# Fitting a nanobody to the helices of a DjlA N-terminal domain

The site on this co-chaperone DjlA N-terminal domain-containing protein from Flavobacteriia poses a problem of mixed chemistry. Its helices place greasy side chains beside histidines and charged groups, so a binder has to cover hydrocarbon without stranding polar atoms away from water. Every structure and outcome here is computed, and none is measured.

Target sequence: MKNNDWTREEFLAYVLLYAAHCDYFEDSAELNFILSKVDDKTFHRIHTEVVVDAEDQKLDKIQQYVSENNLSQSEKEAIIRDIKNVFFADGTVDIFEKNLFAVLKKIIG

Starting nanobody: QVQLQESGGGLVQAGGSLRLSCAASGRIDDNYAMGWFRQAPGKEREFVAAVHLSDDYTYNADSVKGRFTISRDNAKNTVSLQMNSLKPEDTAVYYCAAIELDPYTFGAKRYWGQGTQVTVSS

The two are predicted to dock like this:
Amino acid sequence: MKNNDWTREEFLAYVLLYAAHCDYFEDSAELNFILSKVDDKTFHRIHTEVVVDAEDQKLDKIQQYVSENNLSQSEKEAIIRDIKNVFFADGTVDIFEKNLFAVLKKIIG
Amino acid sequence: QVQLQESGGGLVQAGGSLRLSCAASGRIDDNYAMGWFRQAPGKEREFVAAVHLSDDYTYNADSVKGRFTISRDNAKNTVSLQMNSLKPEDTAVYYCAAIELDPYTFGAKRYWGQGTQVTVSS
């Protein structure tokens, strides 16, 4: 079922881990950034959730949280900035990441 | 290396209960989750439930919430899945899994048991 029980920090962790697109890590820059934004317990619990969720479920859960929670404009801007930092953490961004960023901006922004 | 040995599958009538167990051999540490996936004939393997070994946090798939409970025993190398209120759609091969949660591999490494059949008849 859709997960509207996330705290704000759990939602941030989920979105940033989703954006990191884990199958293609060559270094730890994206992971280190995420660990700078959320505490260790939240990271490990949400990491498990992201890993086990089916791919098509992930975006649906993000969209559901945004639709059910009233994020302020400043919260939205901060989240978008953090997503951008994940995508650009190693200084290179491919077309898939650009398209995903555009989708996440539309959902959250 | 992690090796997983499952037990407890079988045939049960709808509404009944089963308890699956999975013993891990080898070194498992706090960087793992252990849990269960299942695969019905003609379907992809799907997540059922997991427990995070660092703090015993549990996560269940929506389809089994309220009916299945994952737990660890005191030895911390065995997980169990208590399955209550079983339905025919729960019929599947159930696989124990250990998922390495190393931040640098981001959950890419998974170990699987041999699977145990659960069949729920109406």

Numbering runs sequentially along each chain, without an antibody scheme. Each step mutates the binder and is compared with the reference, the best design so far.

## CDR2 beside the target's Glu49

Y59G yields a binder predicted to grip the target far less firmly than the reference. The binder's Tyr59 rests against the target's Glu49, and glycine has no side chain to cover that surface. The variant cannot be placed reliably, so this explanation is an inference.

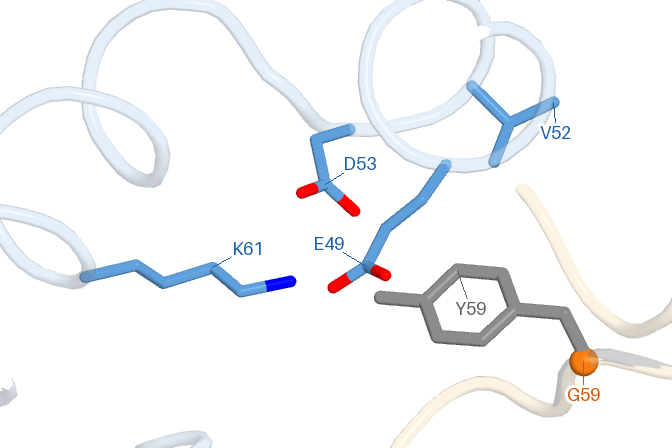
Y59G, laid onto the earlier pose near the target's Glu49, Val52, Asp53 and Lys61, with the old side chain gray, the new orange and the target's residues blue. Throughout, dashed lines are the polar contacts of just the one model drawn; some don't hold up in repeat predictions, and the text doesn't count them.

Against the reference, the Y59F variant loses on predicted affinity. Phenylalanine keeps the ring that meets the target's Glu49 but lacks the hydroxyl. The pose is again uncertain, though the two steps suggest that both ring and hydroxyl contribute. Tyr59 stays.

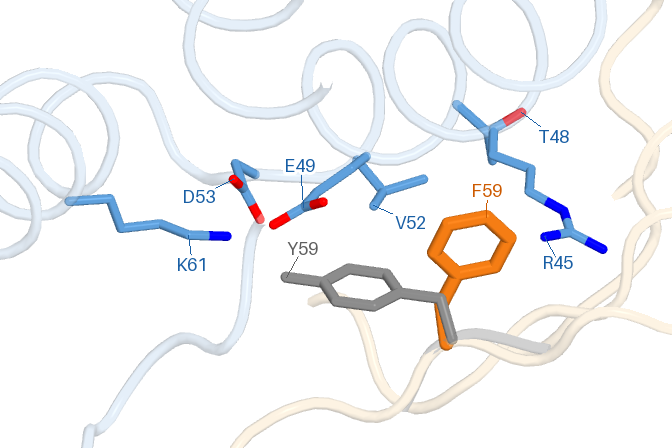
Y59F beside the target's Arg45, Thr48, Glu49 and Val52.

## CDR3 around the target's Val51 and Glu26

G107A with R110S brings a predicted loss of affinity. The binder's Gly107 only grazes the target's His47 and Val51, while its Arg110 hydrogen-bonds to the Val51 backbone. Serine may be too short to reach, or alanine may crowd the loop; with paired mutations and no dependable pose, we cannot tell.

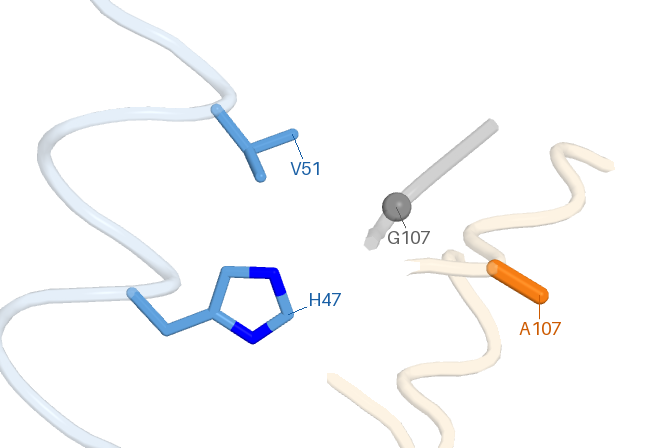
G107A, laid onto the earlier pose by the target's His47 and Val51.

R110W yields a binder expected to grip far more firmly. Tryptophan trades the backbone hydrogen bond for packing on the target's Val51, and a broad ring probably suits this greasy surface better than a charge. Nearby, the binder's Thr105 meets the target's Glu26, and its Phe106 gains Glu30 while losing packing on Phe25 and His47. This becomes the reference.

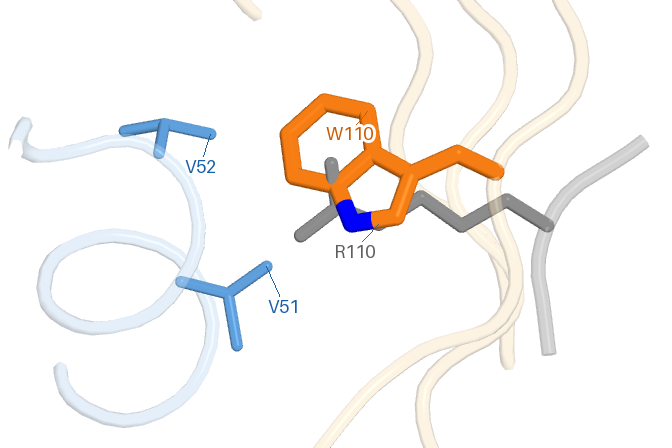
R110W next to the target's Val51 and Val52.

The T105I variant loses to that reference on computed affinity. The binder's Thr105 lies against the target's Glu26, whereas isoleucine finds no lasting partner. A small hydroxyl-bearing side chain plausibly makes a better neighbor for a carboxylate.

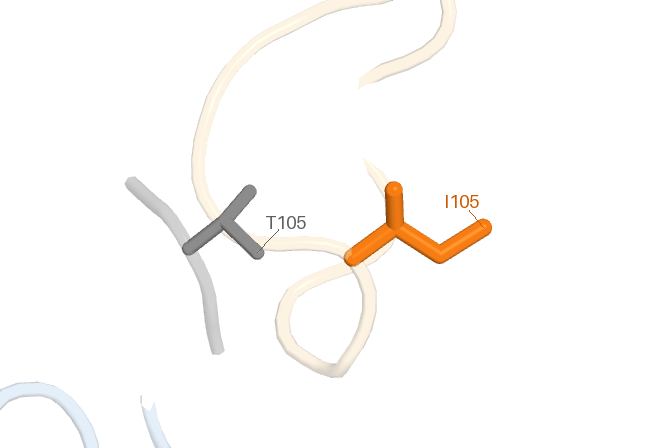
T105I, with the old binder laid onto the new pose and no target residue close enough to draw.

## The target's His44, Arg45 and Leu31

H52L gives a predicted gain in affinity and is carried forward. The binder's His52 packs against the target's His44; leucine keeps that contact and adds Arg45. Arginine has a hydrocarbon stem beneath its charged tip, so a nonpolar neighbor can suit it.

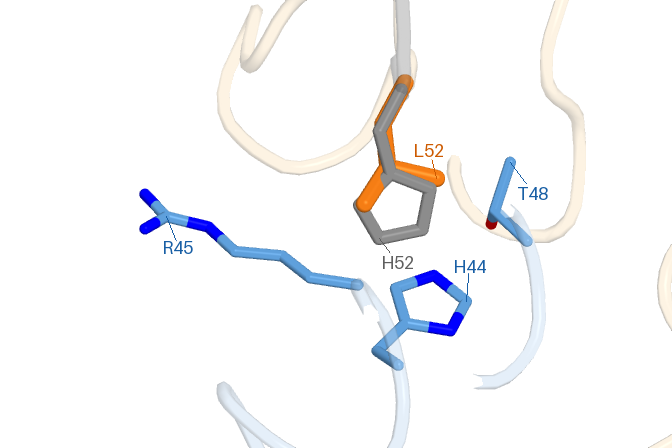
H52L among the target's His44, Arg45 and Thr48.

Y57R with Y104F yields a binder modelled to grip far less firmly. In the reference, the binder's Tyr57 lies on the target's Arg45, and its Tyr104 on Ser28 and Leu31. Putting arginine opposite arginine invites repulsion, but the pose is unresolved and the lost hydroxyl at 104 could also matter.

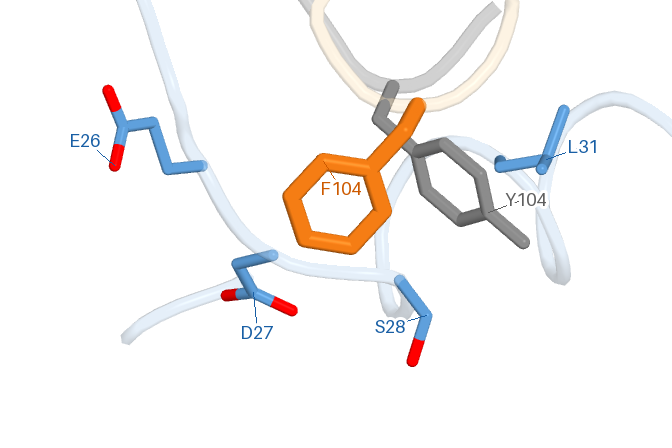
Y104F near the target's Glu26, Asp27, Ser28 and Leu31.

Against the reference, the S54R and P103I variant wins on predicted affinity. The binder's Arg54 reaches the target's His44, where serine had no stable contact. Its Ile103 covers the target's Leu31 and Phe43, as proline did, perhaps more snugly. The binder's Gly107 loses a backbone hydrogen bond to the target's His47. Neither mutation can be credited alone, and both enter the reference.

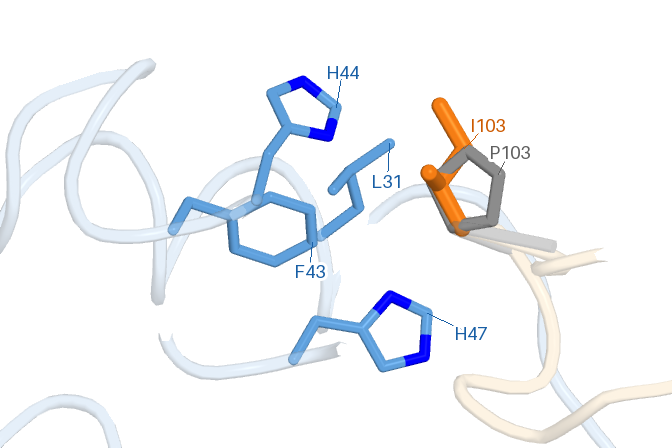
P103I against the target's Leu31, Phe43, His44 and His47.

## CDR3 between the target's His21 and Phe43

G107R leaves predicted affinity about level. Glycine merely brushes the target's His21, His47 and Val51, while arginine hydrogen-bonds to the backbone at His21 and Asp23. Shedding water and immobilizing a long side chain may cancel the benefit. The reference keeps glycine.

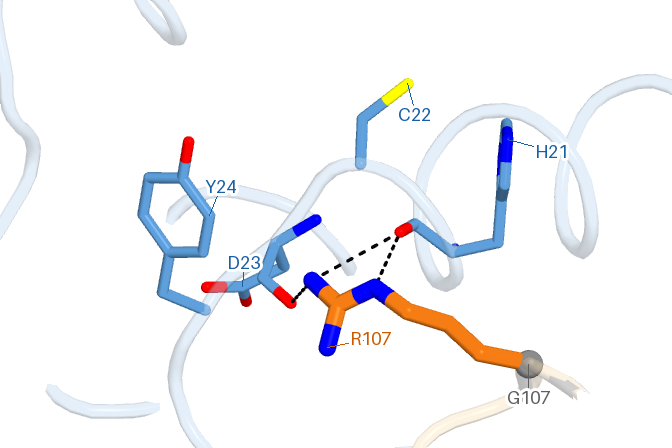
G107R beside the target's His21, Cys22, Asp23 and Tyr24.

Y57I with I103L yields a binder expected to grip less firmly. The binder's Ile57 still touches the target's Arg45, but offers no flat ring to lie along it. Its Leu103 keeps the target's Phe43 and exchanges Leu31 for His44. Either change of shape could be responsible.

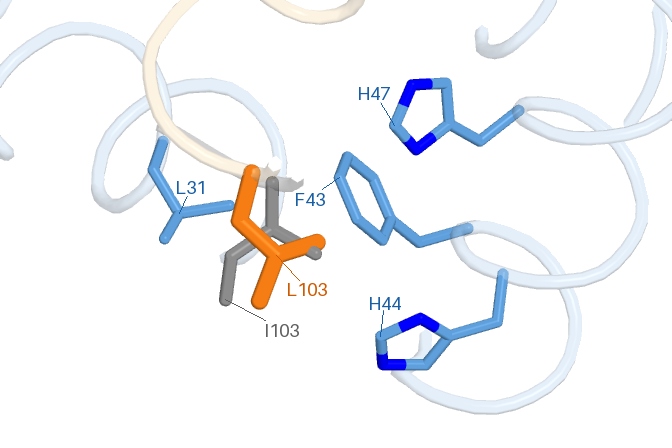
I103L near the target's Leu31, Phe43, His44 and His47.

The L101F and F106Y variant roughly ties with the reference on computed affinity, and is not kept. Like leucine, the binder's Phe101 covers the target's His47, Thr48 and Val51. At binder position 106, phenylalanine nestles among the target's Leu17, Ala20, His21, Glu30, Leu31, Ile34 and Phe43; tyrosine retains Leu31 and Phe43 but shifts toward Phe25 and His44, perhaps because its hydroxyl resists burial.

The binder's Ile103 and Tyr104 lose packing, while its Ile99 gains the target's Val51 and its Thr105 bonds backbone to backbone with Phe25. These changes may offset one another.

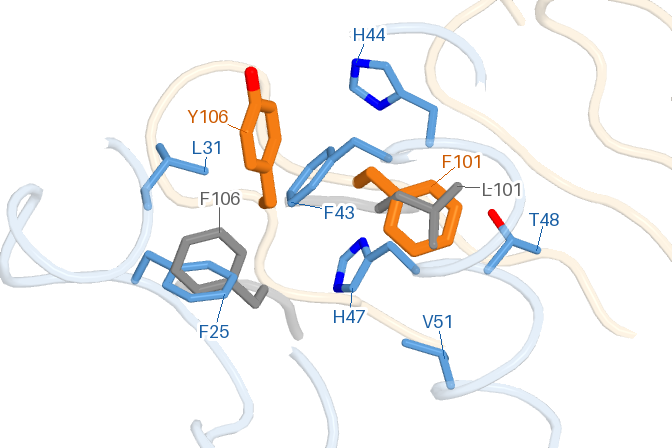
L101F and F106Y, with the old binder laid onto the new pose, near the target's Phe25, Leu31, Phe43, His47 and Val51.

## The target's His47 helix and Glu26 loop

L52V with L101P brings a predicted loss of affinity. The binder's Val52 touches the target's Thr48 instead of His44 and Arg45, and its Pro101 keeps His47 but gives up Thr48 and Val51. The shorter side chains probably cover the helix less well, despite a new salt bridge from the binder's Arg54 to the target's Asp40.

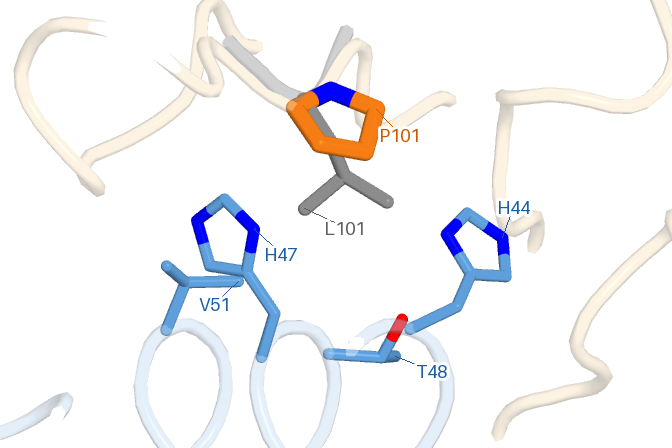
L101P beside the target's His44, His47, Thr48 and Val51.

Y104L yields a binder predicted to grip about as firmly as the reference, which stands. Tyrosine leans on the target's Leu31; leucine instead meets Glu26 and forms a backbone-to-backbone hydrogen bond with Asp27. The ring appears replaceable when other contacts compensate.

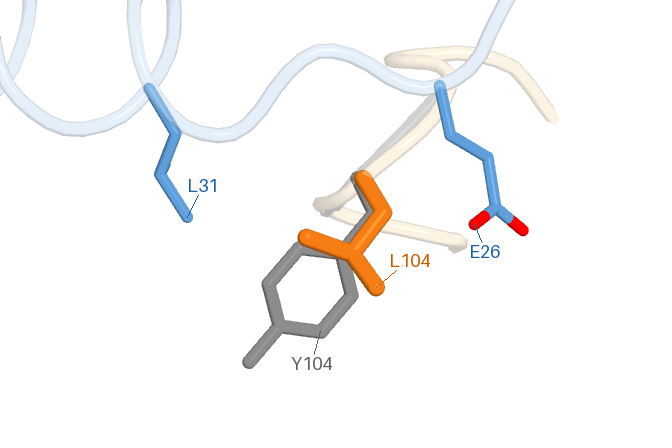
Y104L near the target's Glu26 and Leu31.

Against the reference, the L52I and L101S variant loses heavily on modelled affinity. The binder's Ile52 keeps the target's Arg45 but swaps His44 for Thr48, and its Ser101 hardly reaches His47 and Thr48 and leaves Val51. Lost hydrophobic cover at 101 is a plausible cause, though position 52 may share the blame.

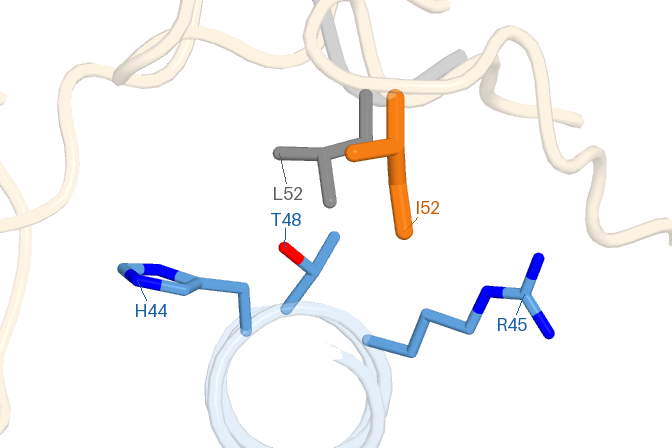
L52I among the target's His44, Arg45 and Thr48.

I103V results in approximate parity in predicted affinity, so isoleucine stays. Both side chains pack against the target's Leu31 and Phe43, suggesting that isoleucine's extra carbon adds little.

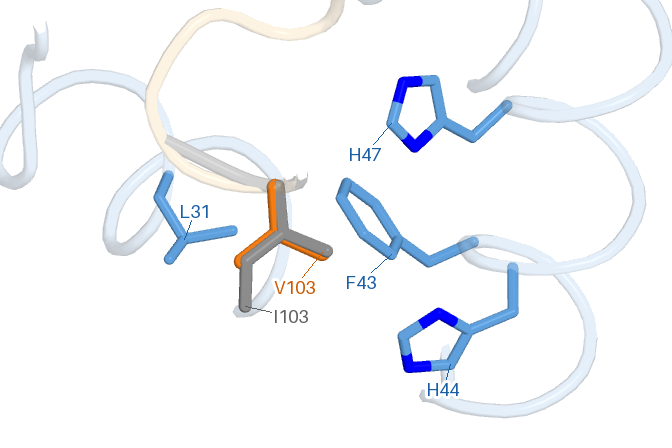
I103V against the target's Leu31, Phe43, His44 and His47.

## The target's Val51 and Leu17 patches

I99D yields a binder expected to grip far less firmly. The binder's Ile99 only skims the target's Val51 and Val52, and aspartate skims Val51. Yet the binder's Leu101 now loses Val51, and its Phe106 loses the target's Glu30 and Ile34, although the Arg54 salt bridge to Asp40 appears. A charge here may be costly beside the valines, or may unsettle CDR3.

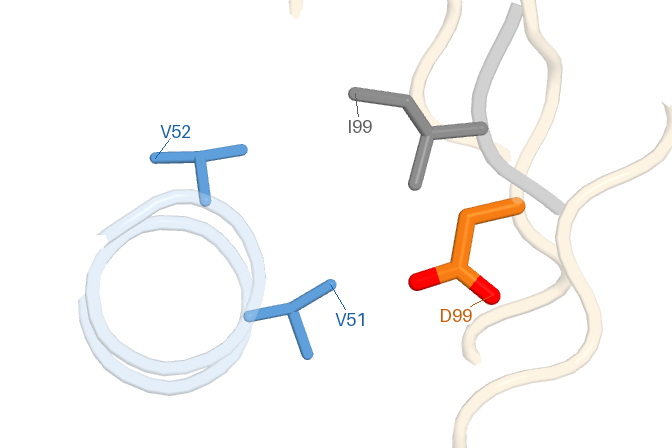
I99D near the target's Val51 and Val52.

The D55P and F106V variant loses to the reference by a wide margin on predicted affinity. Proline replaces the binder's salt bridge to the target's Arg45 with packing on Lys41 and Arg45. Valine keeps the backbone hydrogen bond to the target's His47, but of phenylalanine's pocket it reaches only Leu17 and Ala20. The binder's Leu52, Arg54 and Tyr59 also lose contacts, with Tyr59 finding new ones farther along the target. Either mutation could drive the loss.

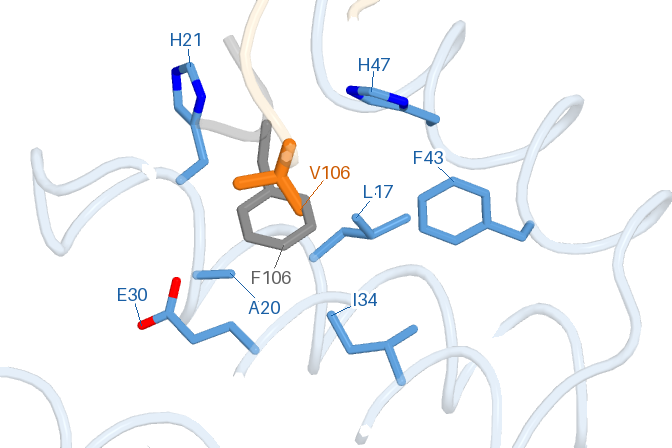
F106V amid the target's Leu17, Ala20, His21, Glu30, Ile34, Phe43 and His47.

## What this target asks of a binder

The best design carries H52L, S54R, P103I and R110W. It is predicted to bind far more strongly than the starting nanobody, with a confidently modelled interface.

Final sequence: QVQLQESGGGLVQAGGSLRLSCAASGRIDDNYAMGWFRQAPGKEREFVAAVLLRDDYTYNADSVKGRFTISRDNAKNTVSLQMNSLKPEDTAVYYCAAIELDIYTFGAKWYWGQGTQVTVSS

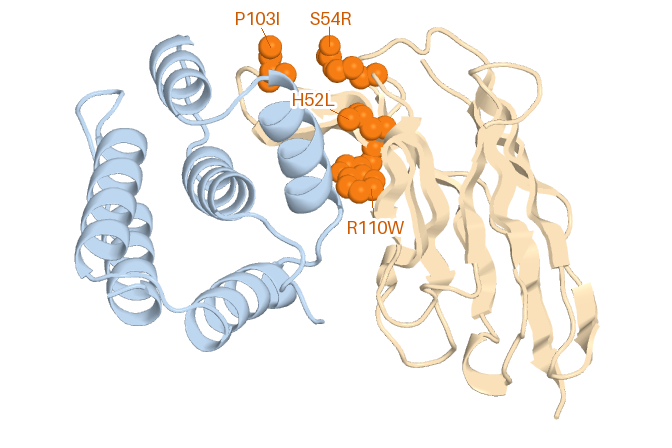
The final complex, with the target pale blue, the binder pale orange and side chains that differ from the start as orange spheres.

In CDR3, the predictions favor hydrophobic cover: tryptophan at 110 over the target's Val51 and Val52, leucine or possibly phenylalanine at 101 along His47 and Thr48, and isoleucine or valine at 103 against Leu31 and Phe43. The binder's Phe106 fills the pocket around the target's Leu17 and Ile34, although it is never mutated alone. Binder positions 104 and 107 allow some variation.

In CDR2, they favor leucine at 52 against the target's His44 and Arg45, and tyrosine at 59, whose hydroxyl may matter for its hydrogen bond to the Arg45 backbone. The best design also sets Arg54 against that histidine and surrounds the arginine with Asp55 and Tyr57, though none of these is tested separately.

The predictions argue against aspartate at binder position 99, isoleucine at 105 and loss of the tyrosine at 59. More tentatively, since the evidence comes from paired mutations, they discourage shrinking 101 or 106 and placing a positive charge opposite the target's Arg45.